A lone cysteine, set in a strand among hydrophobic neighbours, marks the site on the target, a DUF2141 domain-containing protein from Bacteroidota. The binder is a nanobody, numbered sequentially along its chain rather than by an antibody scheme. Every structure and outcome here is a computed prediction, and none has been measured.

Target sequence: MKKISFILVFLLSFGIIAHSQSITFNITGIQKAIGRIHLGFFTNEKDYKIEKPTINKYISKKDLKNGKITVRFDDIPAGTYGVCLLDDENENGKMDYSFFIPQEGFGFSNYYHKGMSKPKFDSFKFDLDSGVHKVVEIKIRYM

Starting nanobody: EVQLVESGGGLVQAGGSLRLSCVASGITFDSLYMAWYRQPPGNERDWVATIFLWLLYYADSVKGRFTVSRDNAKNTLYLQMNSLEPEDTATYYCWDGGRGIWGQGTLVTVSS

Computed backbone of the complex, before any changes:
């Protein structure tokens, strides 16, 4: 009868995992509508140092407006994360005979990095607590 | 003083494998991107592979045979080269894209 009762039965019947917490990413500074956005979630500094994301999310640019995309995820477990963004503008950058220069934009959760070194994990980590709706800002930087 | 030092080159038979290492000294090994290049005898330096965060890029000529990786705890960039061909004969250079510095090179010779 009510939506709430149907949703509960539906979740139990299909084994769908719906977490009480969620994350909205506000992604800004996107220069081109080509390719897709890749978000890599790291749960600790060790995995970040070896560049092994625990969760990978891919976002279409079809809804890009004024250099911005907003996306929400409801399927992220509670925990500590640092999120790295790569703007994969199709696949591999451009080659030249002498130098490969990546054209991919990049960014970090809640942290605009200006240096030429990787930031420390502590600079862009955040907590996602159970039952919390978190808003995370990522501003893309291009080389 | 900041230096990149390559090692692991040598003579290998076609079909063989080598692993090149590039060790950084005098800096924290934390650049946003690093790459391998190679210079065949009498030719210009060609791009081989790049590591940019967790993304890996390869020249078409080495894709599927070479693997770039990095161990930041050891300040080391690696190039695993499998199924080597005589055309892979070159001096291989490590490049730090964040700082714009080159290593000294290590010679790889692949005999037929």
């Amino acid at each position: 009868m009510k939506k709430i009762s149907f949703i509960l039965v539906f979740l139990l019947s299909f084994g769908i995992i719906a977490h009480s917490q969620s994350i909205t990413f506000n992604i800004t500074g996107i220069q081109k509508a080509i390719g897709r956005i890749h978000l890599g979630f790291f749960t600790n500094e060790k995995d970040y140092k070896i560049e092994k994301p625990t969760i990978n999310k891919y976002i279409s640019k079809k809804d890009l407006k004024n250099g911005k995309i907003t996306v929400r995820f409801d399927d992220i477990p509670a925990g500590t994360y640092g999120v790295c963004l790569l703007d994969d503008e199709n696949e591999n950058g451009k080659m030249d005979y002498s130098f490969f220069i990546p054209q991919e934009g990049f960014g970090f959760s809640n942290y605009y990095h200006k240096g030429m070194s990787k930031p420390k994990f502590d600079s862009f980590k955040f907590d996602l607590d159970s039952g919390v709706h978190k808003v995370v800002e990522i501003k893309i930087r291009y080389m | 003083e900041v230096q990149l030092v390559e090692s692991g080159g040598g003579l290998v038979q076609a079909g063989g494998s080598l692993r090149l290492s590039c060790v950084a000294s005098g800096i924290t090994f934390d650049s946003l991107y690093m790459a391998w290049y190679r210079q065949p005898p009498g030719n210009e330096r060609d791009w081989v592979a790049t590591i940019f965060l967790w993304l890996l890029y390869y020249a078409d000529s080495v894709k599927g045979r070479f693997t770039v990786s990095r161990d930041n705890a050891k300040n080391t960039l690696y190039l695993q080269m499998n199924s080597l061909e005589p055309e892979d004969t070159a001096t291989y250079y490590c490049w730090d894209g964040g700082r714009g510095i080159w290593g000294q090179g290590t010679l790889v010779t692949v005999s037929s």

Each variant is made from the best design so far and compared with it. Substitutions are always in the binder.

## Variant 1: position 32

Does tryptophan in place of Leu32 make a better binder than the starting design?

Prediction: No, a poorer one. Leu32, in CDR1, rests against the target's Phe106, Met116, Ser117 and Lys118, and forms a backbone hydrogen bond with Met116. With tryptophan, no reliable pose emerges. The double ring may be too bulky for this spot.

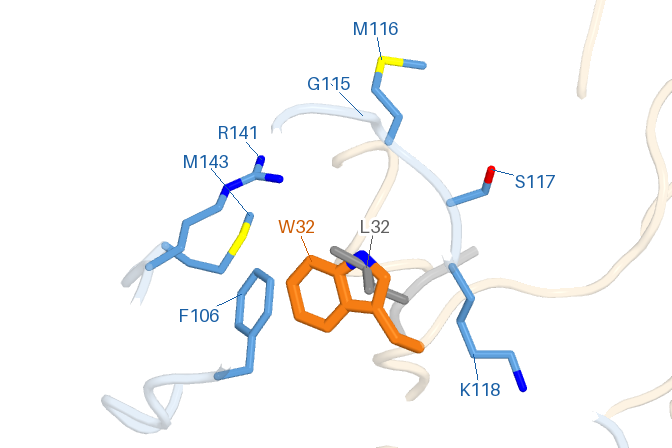
Tryptophan in place of Leu32 near the target's Phe106 and Met116, with the old side chain gray, the new one orange and target residues blue. Throughout, dashed lines are the polar contacts of just the one model drawn; the discussion ignores those that don't recur across predictions.

## Variant 2: position 32

Is phenylalanine in place of Leu32 a gain or a loss for binding?

Prediction: Seemingly neither. Phenylalanine keeps leucine's target partners and the backbone hydrogen bond, while nearby contacts are traded. A plain ring apparently fits but adds little, so Leu32 stays.

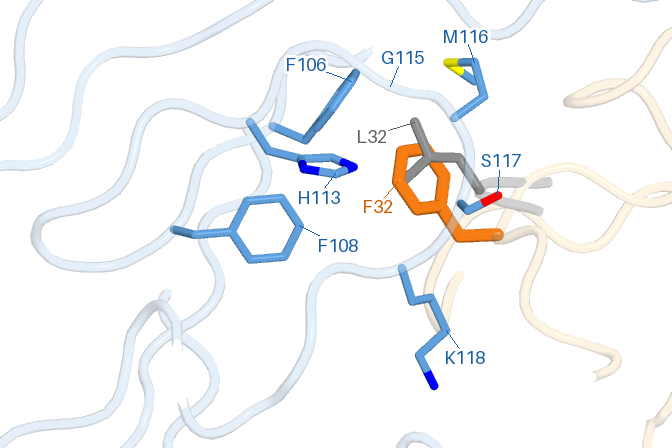
Phenylalanine in place of Leu32, with the target's Phe106, Met116, Ser117 and Lys118.

## Variant 3: position 31

Should arginine in place of Ser31 go into affinity maturation?

Prediction: No, it seems to undermine binding severely. Ser31, in CDR1, only grazes the target's Met116, Ser117 and Lys118, and the variant cannot be placed with confidence. A long, positive side chain may crowd this loop or repel Lys118.

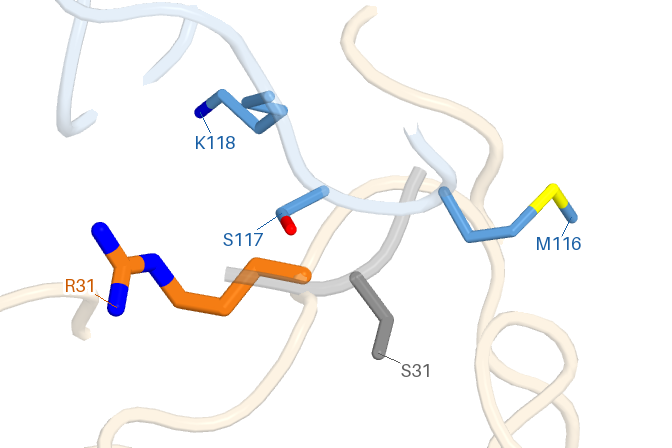
Arginine in place of Ser31, laid onto the earlier pose beside the target's Met116, Ser117 and Lys118.

## Variant 4: positions 52 and 54

Which way does binding move with tyrosine in place of Phe52 and lysine in place of Trp54?

Prediction: Sharply downward. In CDR2, Phe52 lies against the target's Leu86, Pro102 and Phe106. Trp54 hydrogen-bonds to the target's His38 and fills a pocket lined by Gly40, Phe42, Glu51, Pro53, Cys84 and Leu86. The variant has no dependable pose. A charge in that largely hydrophobic pocket is a plausible cause, though the tyrosine may contribute.

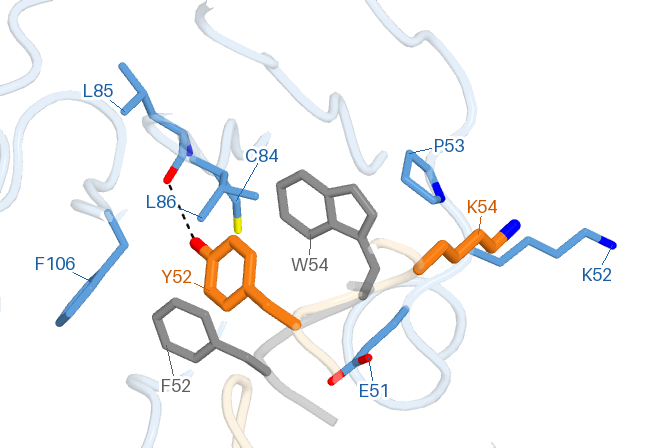
Lysine in place of Trp54 and tyrosine in place of Phe52, with the target's Glu51, Cys84, Leu86 and Phe106.

## Variant 5: positions 31 and 54

How does affinity shift with alanine in place of Ser31 and phenylalanine in place of Trp54?

Prediction: It likely stays about the same. Ala31, like serine, only brushes the target. Phe54 keeps most of the pocket contacts but gives up Leu86 and the hydrogen bond to His38, while the binder's Tyr37 loses its hold on the target's Phe99 and Phe100. The bond to His38 therefore looks dispensable. The starting design remains the best so far.

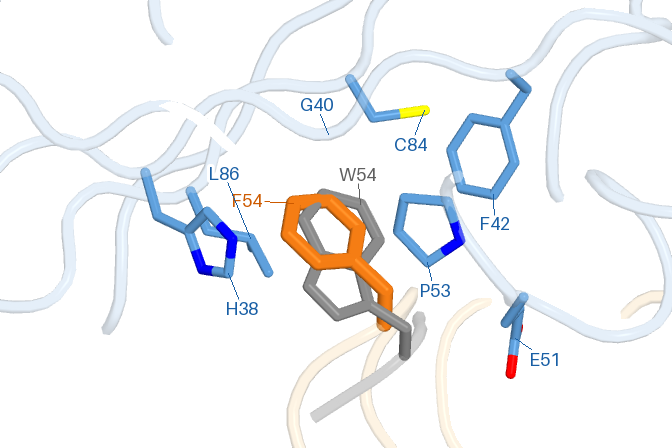
Phenylalanine in place of Trp54, among the target's His38, Phe42, Pro53 and Cys84.

## Variant 6: positions 33 and 54

Does phenylalanine in place of both Tyr33 and Trp54 help or hurt?

Prediction: It helps, and both substitutions are carried forward. Phe33, in CDR1, meets the target's Pro102 and Met143 as tyrosine did. Phe54 loses the hydrogen bond but retains all of tryptophan's packing partners, and the binder's Leu53 gains the target's Phe106 and Phe108. Less polar rings may suit these hydrophobic surfaces, although neither substitution is tested alone.

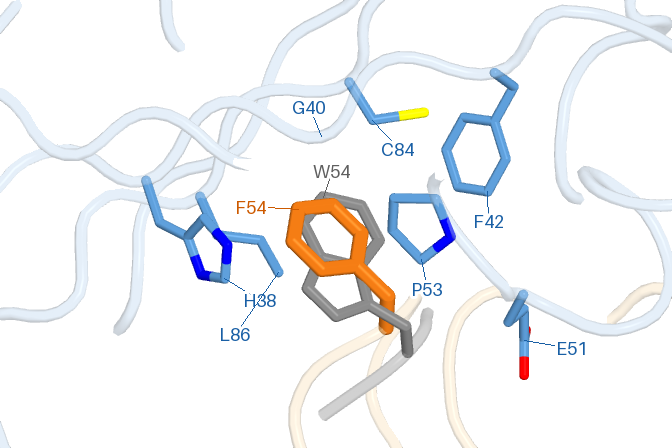
Phenylalanine in place of Trp54, with the target's His38, Phe42, Cys84 and Leu86.

## Variant 7: positions 32 and 54

Do isoleucine in place of Leu32 and alanine in place of Phe54 improve on the best design so far?

Prediction: No, this is a poorer binder. Ile32 keeps the backbone hydrogen bond but loses the target's Lys118. Ala54 touches only the target's Phe42, Tyr48 and Glu51, and the whole pose shifts. An emptied pocket is a likely reason, though isoleucine's share cannot be separated.

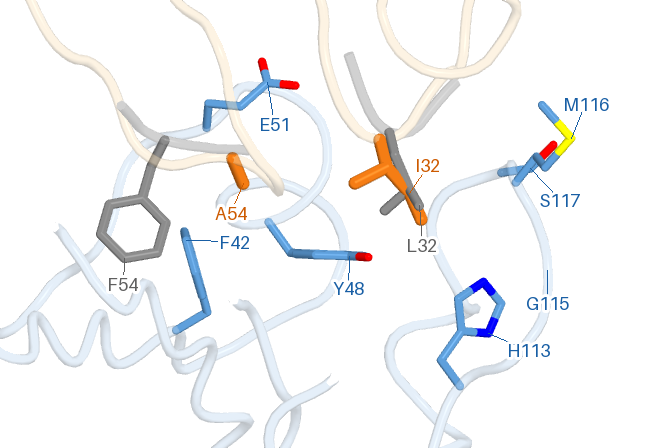
Isoleucine in place of Leu32 and alanine in place of Phe54, with the target's Phe42, Tyr48, Glu51 and Met116.

## Variant 8: positions 30 and 52

Are glutamate in place of Asp30 and tyrosine in place of Phe52 a gain or a loss?

Prediction: Seemingly a loss. Glu30, in CDR1, keeps the backbone hydrogen bond to the target's Lys118 and adds a salt bridge to Lys49. Tyr52 hydrogen-bonds to the backbone of the target's Glu104 but loses Phe106 and Met143. The new polar bonds may not repay the lost hydrophobic packing, though either substitution could be responsible.

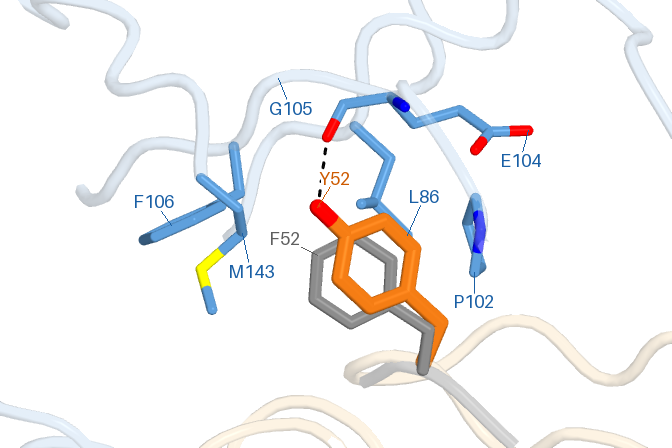
Tyrosine in place of Phe52, with the target's Leu86, Pro102, Glu104 and Phe106.

## Variant 9: position 34

Does valine in place of Met34 belong in the next round?

Prediction: Yes, it seems to boost binding, and it is carried forward. Neither side chain at this CDR1 position touches the target steadily, so direct contacts do not explain the gain. The binder's Leu53 trades the target's Phe106 for Cys84, Leu55 gains His38, and Phe54 loses Glu51. Valine may act indirectly, by changing how the loops sit.

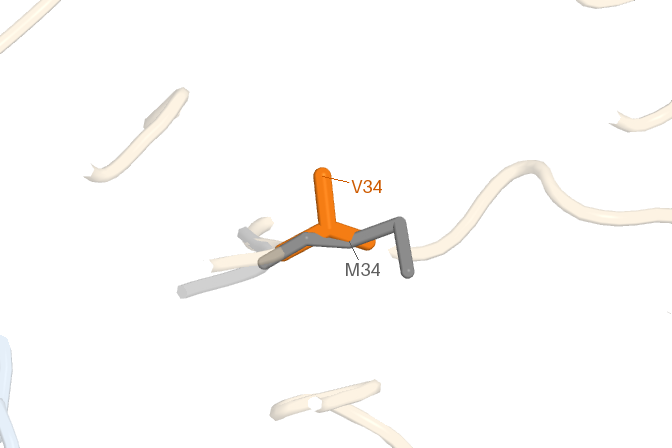
Valine in place of Met34, with no target residue close enough to be drawn.

## Variant 10: positions 50 and 55

Which way does binding move with aspartate in place of Thr50 and valine in place of Leu55?

Prediction: Upward, and both CDR2 substitutions are kept. Thr50 has no steady target contact in the preceding design, whereas Asp50 hydrogen-bonds to the target's Tyr97. The shorter Val55 stays on the target's Leu86 but lets go of His38. A carboxylate is a good partner for a tyrosine hydroxyl, which could explain the gain, but the credit belongs to the pair.

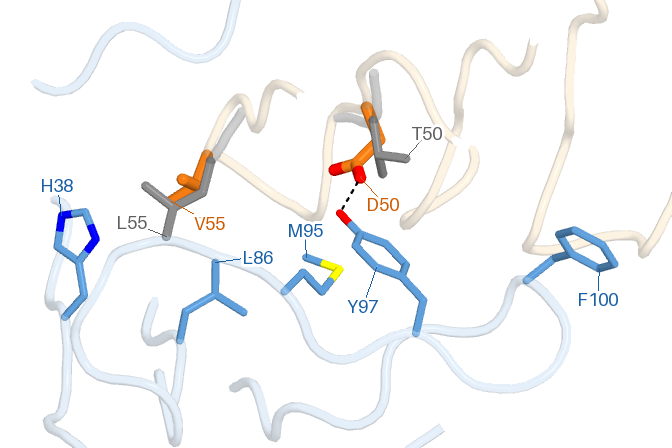
Valine in place of Leu55 and aspartate in place of Thr50, with the target's His38, Leu86 and Tyr97.

## Variant 11: positions 33 and 54

How does affinity shift with leucine in place of Phe33 and valine in place of Phe54?

Prediction: It likely drops a long way. Phe33 now lies against the target's Met95, Tyr97 and Pro102, of which leucine keeps only Pro102. Val54 still reaches the target's Phe42 and Cys84 and picks up Tyr48 and Glu51, but loses His38, Leu39, Gly40, Leu85 and Leu86. Both smaller side chains cover less of their old surfaces, and both may contribute.

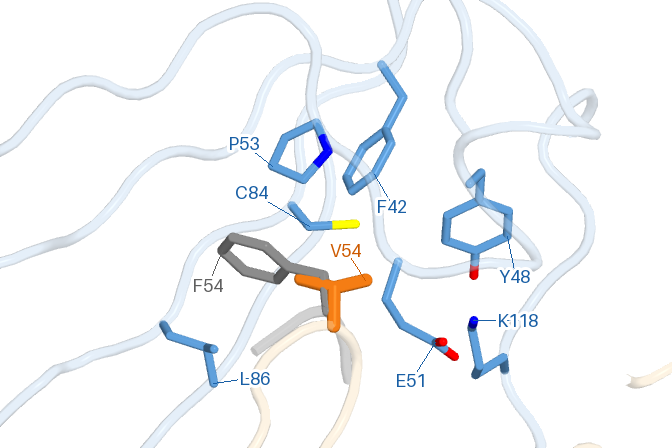
Valine in place of Phe54, with the target's Phe42, Tyr48, Glu51 and Cys84.

## Variant 12: positions 31 and 54

Do threonine in place of Ser31 and glutamate in place of Phe54 help or hurt?

Prediction: They hurt badly. The light contact of Ser31 and the close packing of Phe54 give way to a complex with no trustworthy pose. Burying a carboxylate near the target's Phe42 and Cys84 would be costly, though a branched side chain at position 31 may also matter.

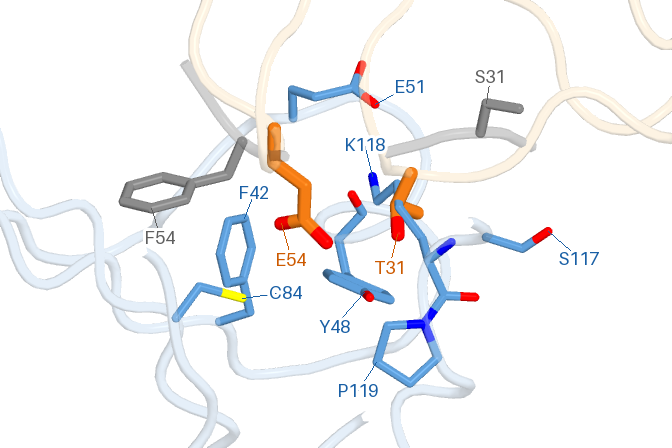
Glutamate in place of Phe54 and threonine in place of Ser31, laid onto the earlier pose by the target's Phe42, Cys84 and Ser117.

## Variant 13: position 54

Does leucine in place of Phe54 make a better binder?

Prediction: No, a far poorer one. Leucine holds on to the target's His38, Phe42, Cys84 and Leu85 but loses Leu39, Gly40 and Leu86. This substitution stands alone, so it suggests that hydrophobicity is not enough. The pocket seems to need a broad, flat ring, which would lie well over a glycine.

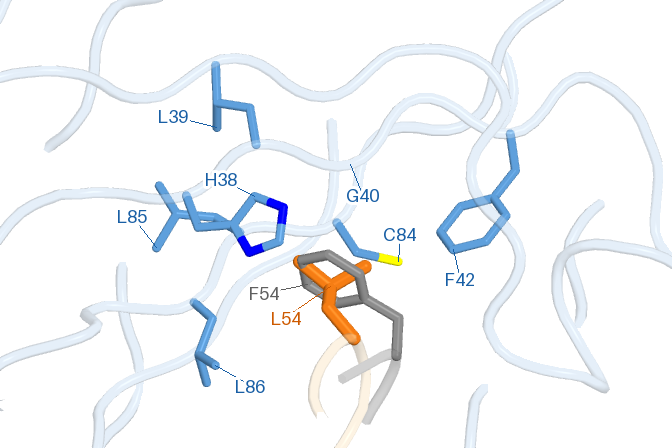
Leucine in place of Phe54, with the target's His38, Gly40, Phe42 and Cys84.

## Variant 14: position 32

Is tyrosine in place of Leu32 a gain or a loss?

Prediction: Seemingly a loss. Tyrosine still meets the target's Phe106, Met116, Ser117 and Met143, but loses Lys118 and the backbone hydrogen bond to Met116. The binder's Phe52 also comes off the target's Met143. Phenylalanine is tolerated in the starting design, so the extra length or polarity of the hydroxyl may be the difficulty.

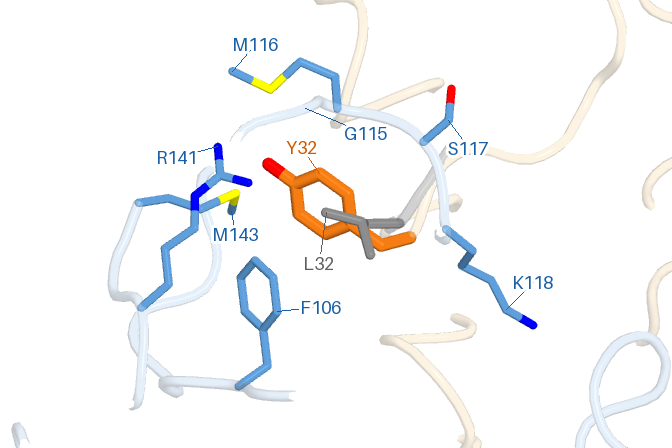
Tyrosine in place of Leu32, with the target's Phe106, Met116, Lys118 and Met143.

## Variant 15: position 51

Should histidine in place of Ile51 be taken forward?

Prediction: No, it seems to weaken binding. Ile51, in CDR2, leans on the target's Glu51. Histidine keeps that contact and adds a hydrogen bond, while the binder's Phe52 loses the target's Met143. The contacts do not clearly explain the decline; a polar ring may unsettle the loop.

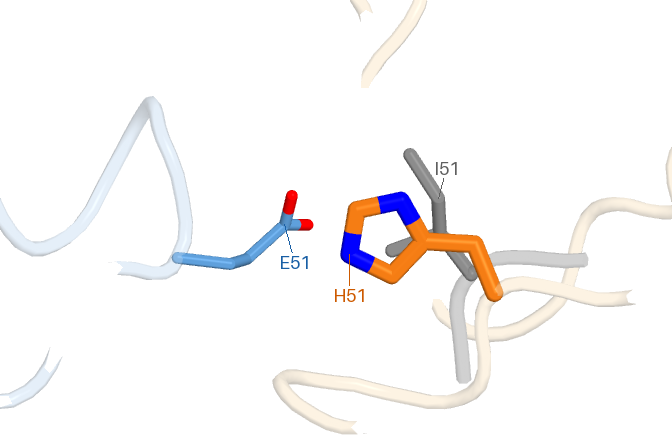
Histidine in place of the binder's Ile51, beside the target's Glu51.

## Variant 16: positions 95 and 97

Which way does binding move with isoleucine in place of Trp95 and asparagine in place of Gly97?

Prediction: Downward. Trp95, in CDR3, lies against the target's Phe100 and hydrogen-bonds to its backbone, while Gly97 has no steady contact. In the variant, Asn97 takes over the hydrogen bond, but Ile95 falls out of steady contact. Replacing the bond apparently does not make up for the ring's packing, though losing glycine's flexibility could also cost something.

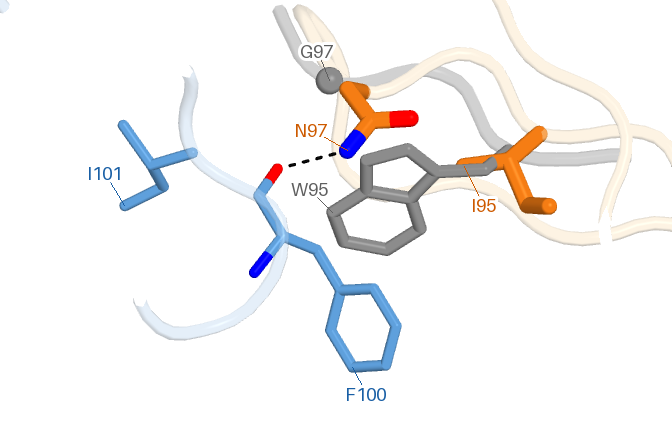
Isoleucine in place of Trp95 and asparagine in place of Gly97, with the target's Phe100 and Ile101.

## The best design

Variant 10 is the best overall, carrying Phe33, Val34, Asp50, Phe54 and Val55. It is predicted to bind far better than the starting design, with moderate confidence in the modelled interface.

Final nanobody: EVQLVESGGGLVQAGGSLRLSCVASGITFDSLFVAWYRQPPGNERDWVADIFLFVLYYADSVKGRFTVSRDNAKNTLYLQMNSLEPEDTATYYCWDGGRGIWGQGTLVTVSS

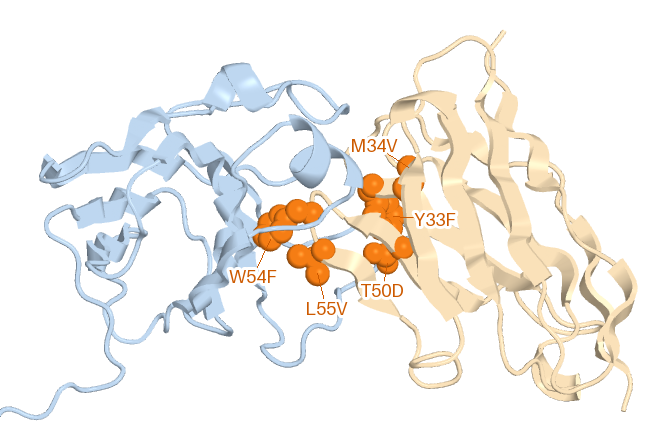
The whole final complex, with the target pale blue, the binder pale orange and the side chains that differ from the start as orange spheres.

## What this target wants

The predictions favor, most clearly, an aromatic ring at binder position 54, in the target pocket around Gly40, Phe42 and Cys84. Phenylalanine or tryptophan serves, whereas every variant with an aliphatic or charged residue there fares worse.

Around it, they favor hydrophobic side chains. Leucine, or possibly phenylalanine, suits position 32, with its backbone bonded to the target's Met116. The best design also sets Phe33 against the target's Tyr97 and Pro102, Phe52 against Leu86 and Phe106, and Trp95 against Phe100. Valine is favored at position 34, away from the interface, and Asp50, bonded to the target's Tyr97, is favored together with Val55.

The predictions argue against arginine at binder position 31, tryptophan or tyrosine at 32, histidine at 51 and, less certainly, tyrosine at 52. They also caution against trading close hydrophobic packing for a new hydrogen bond or salt bridge.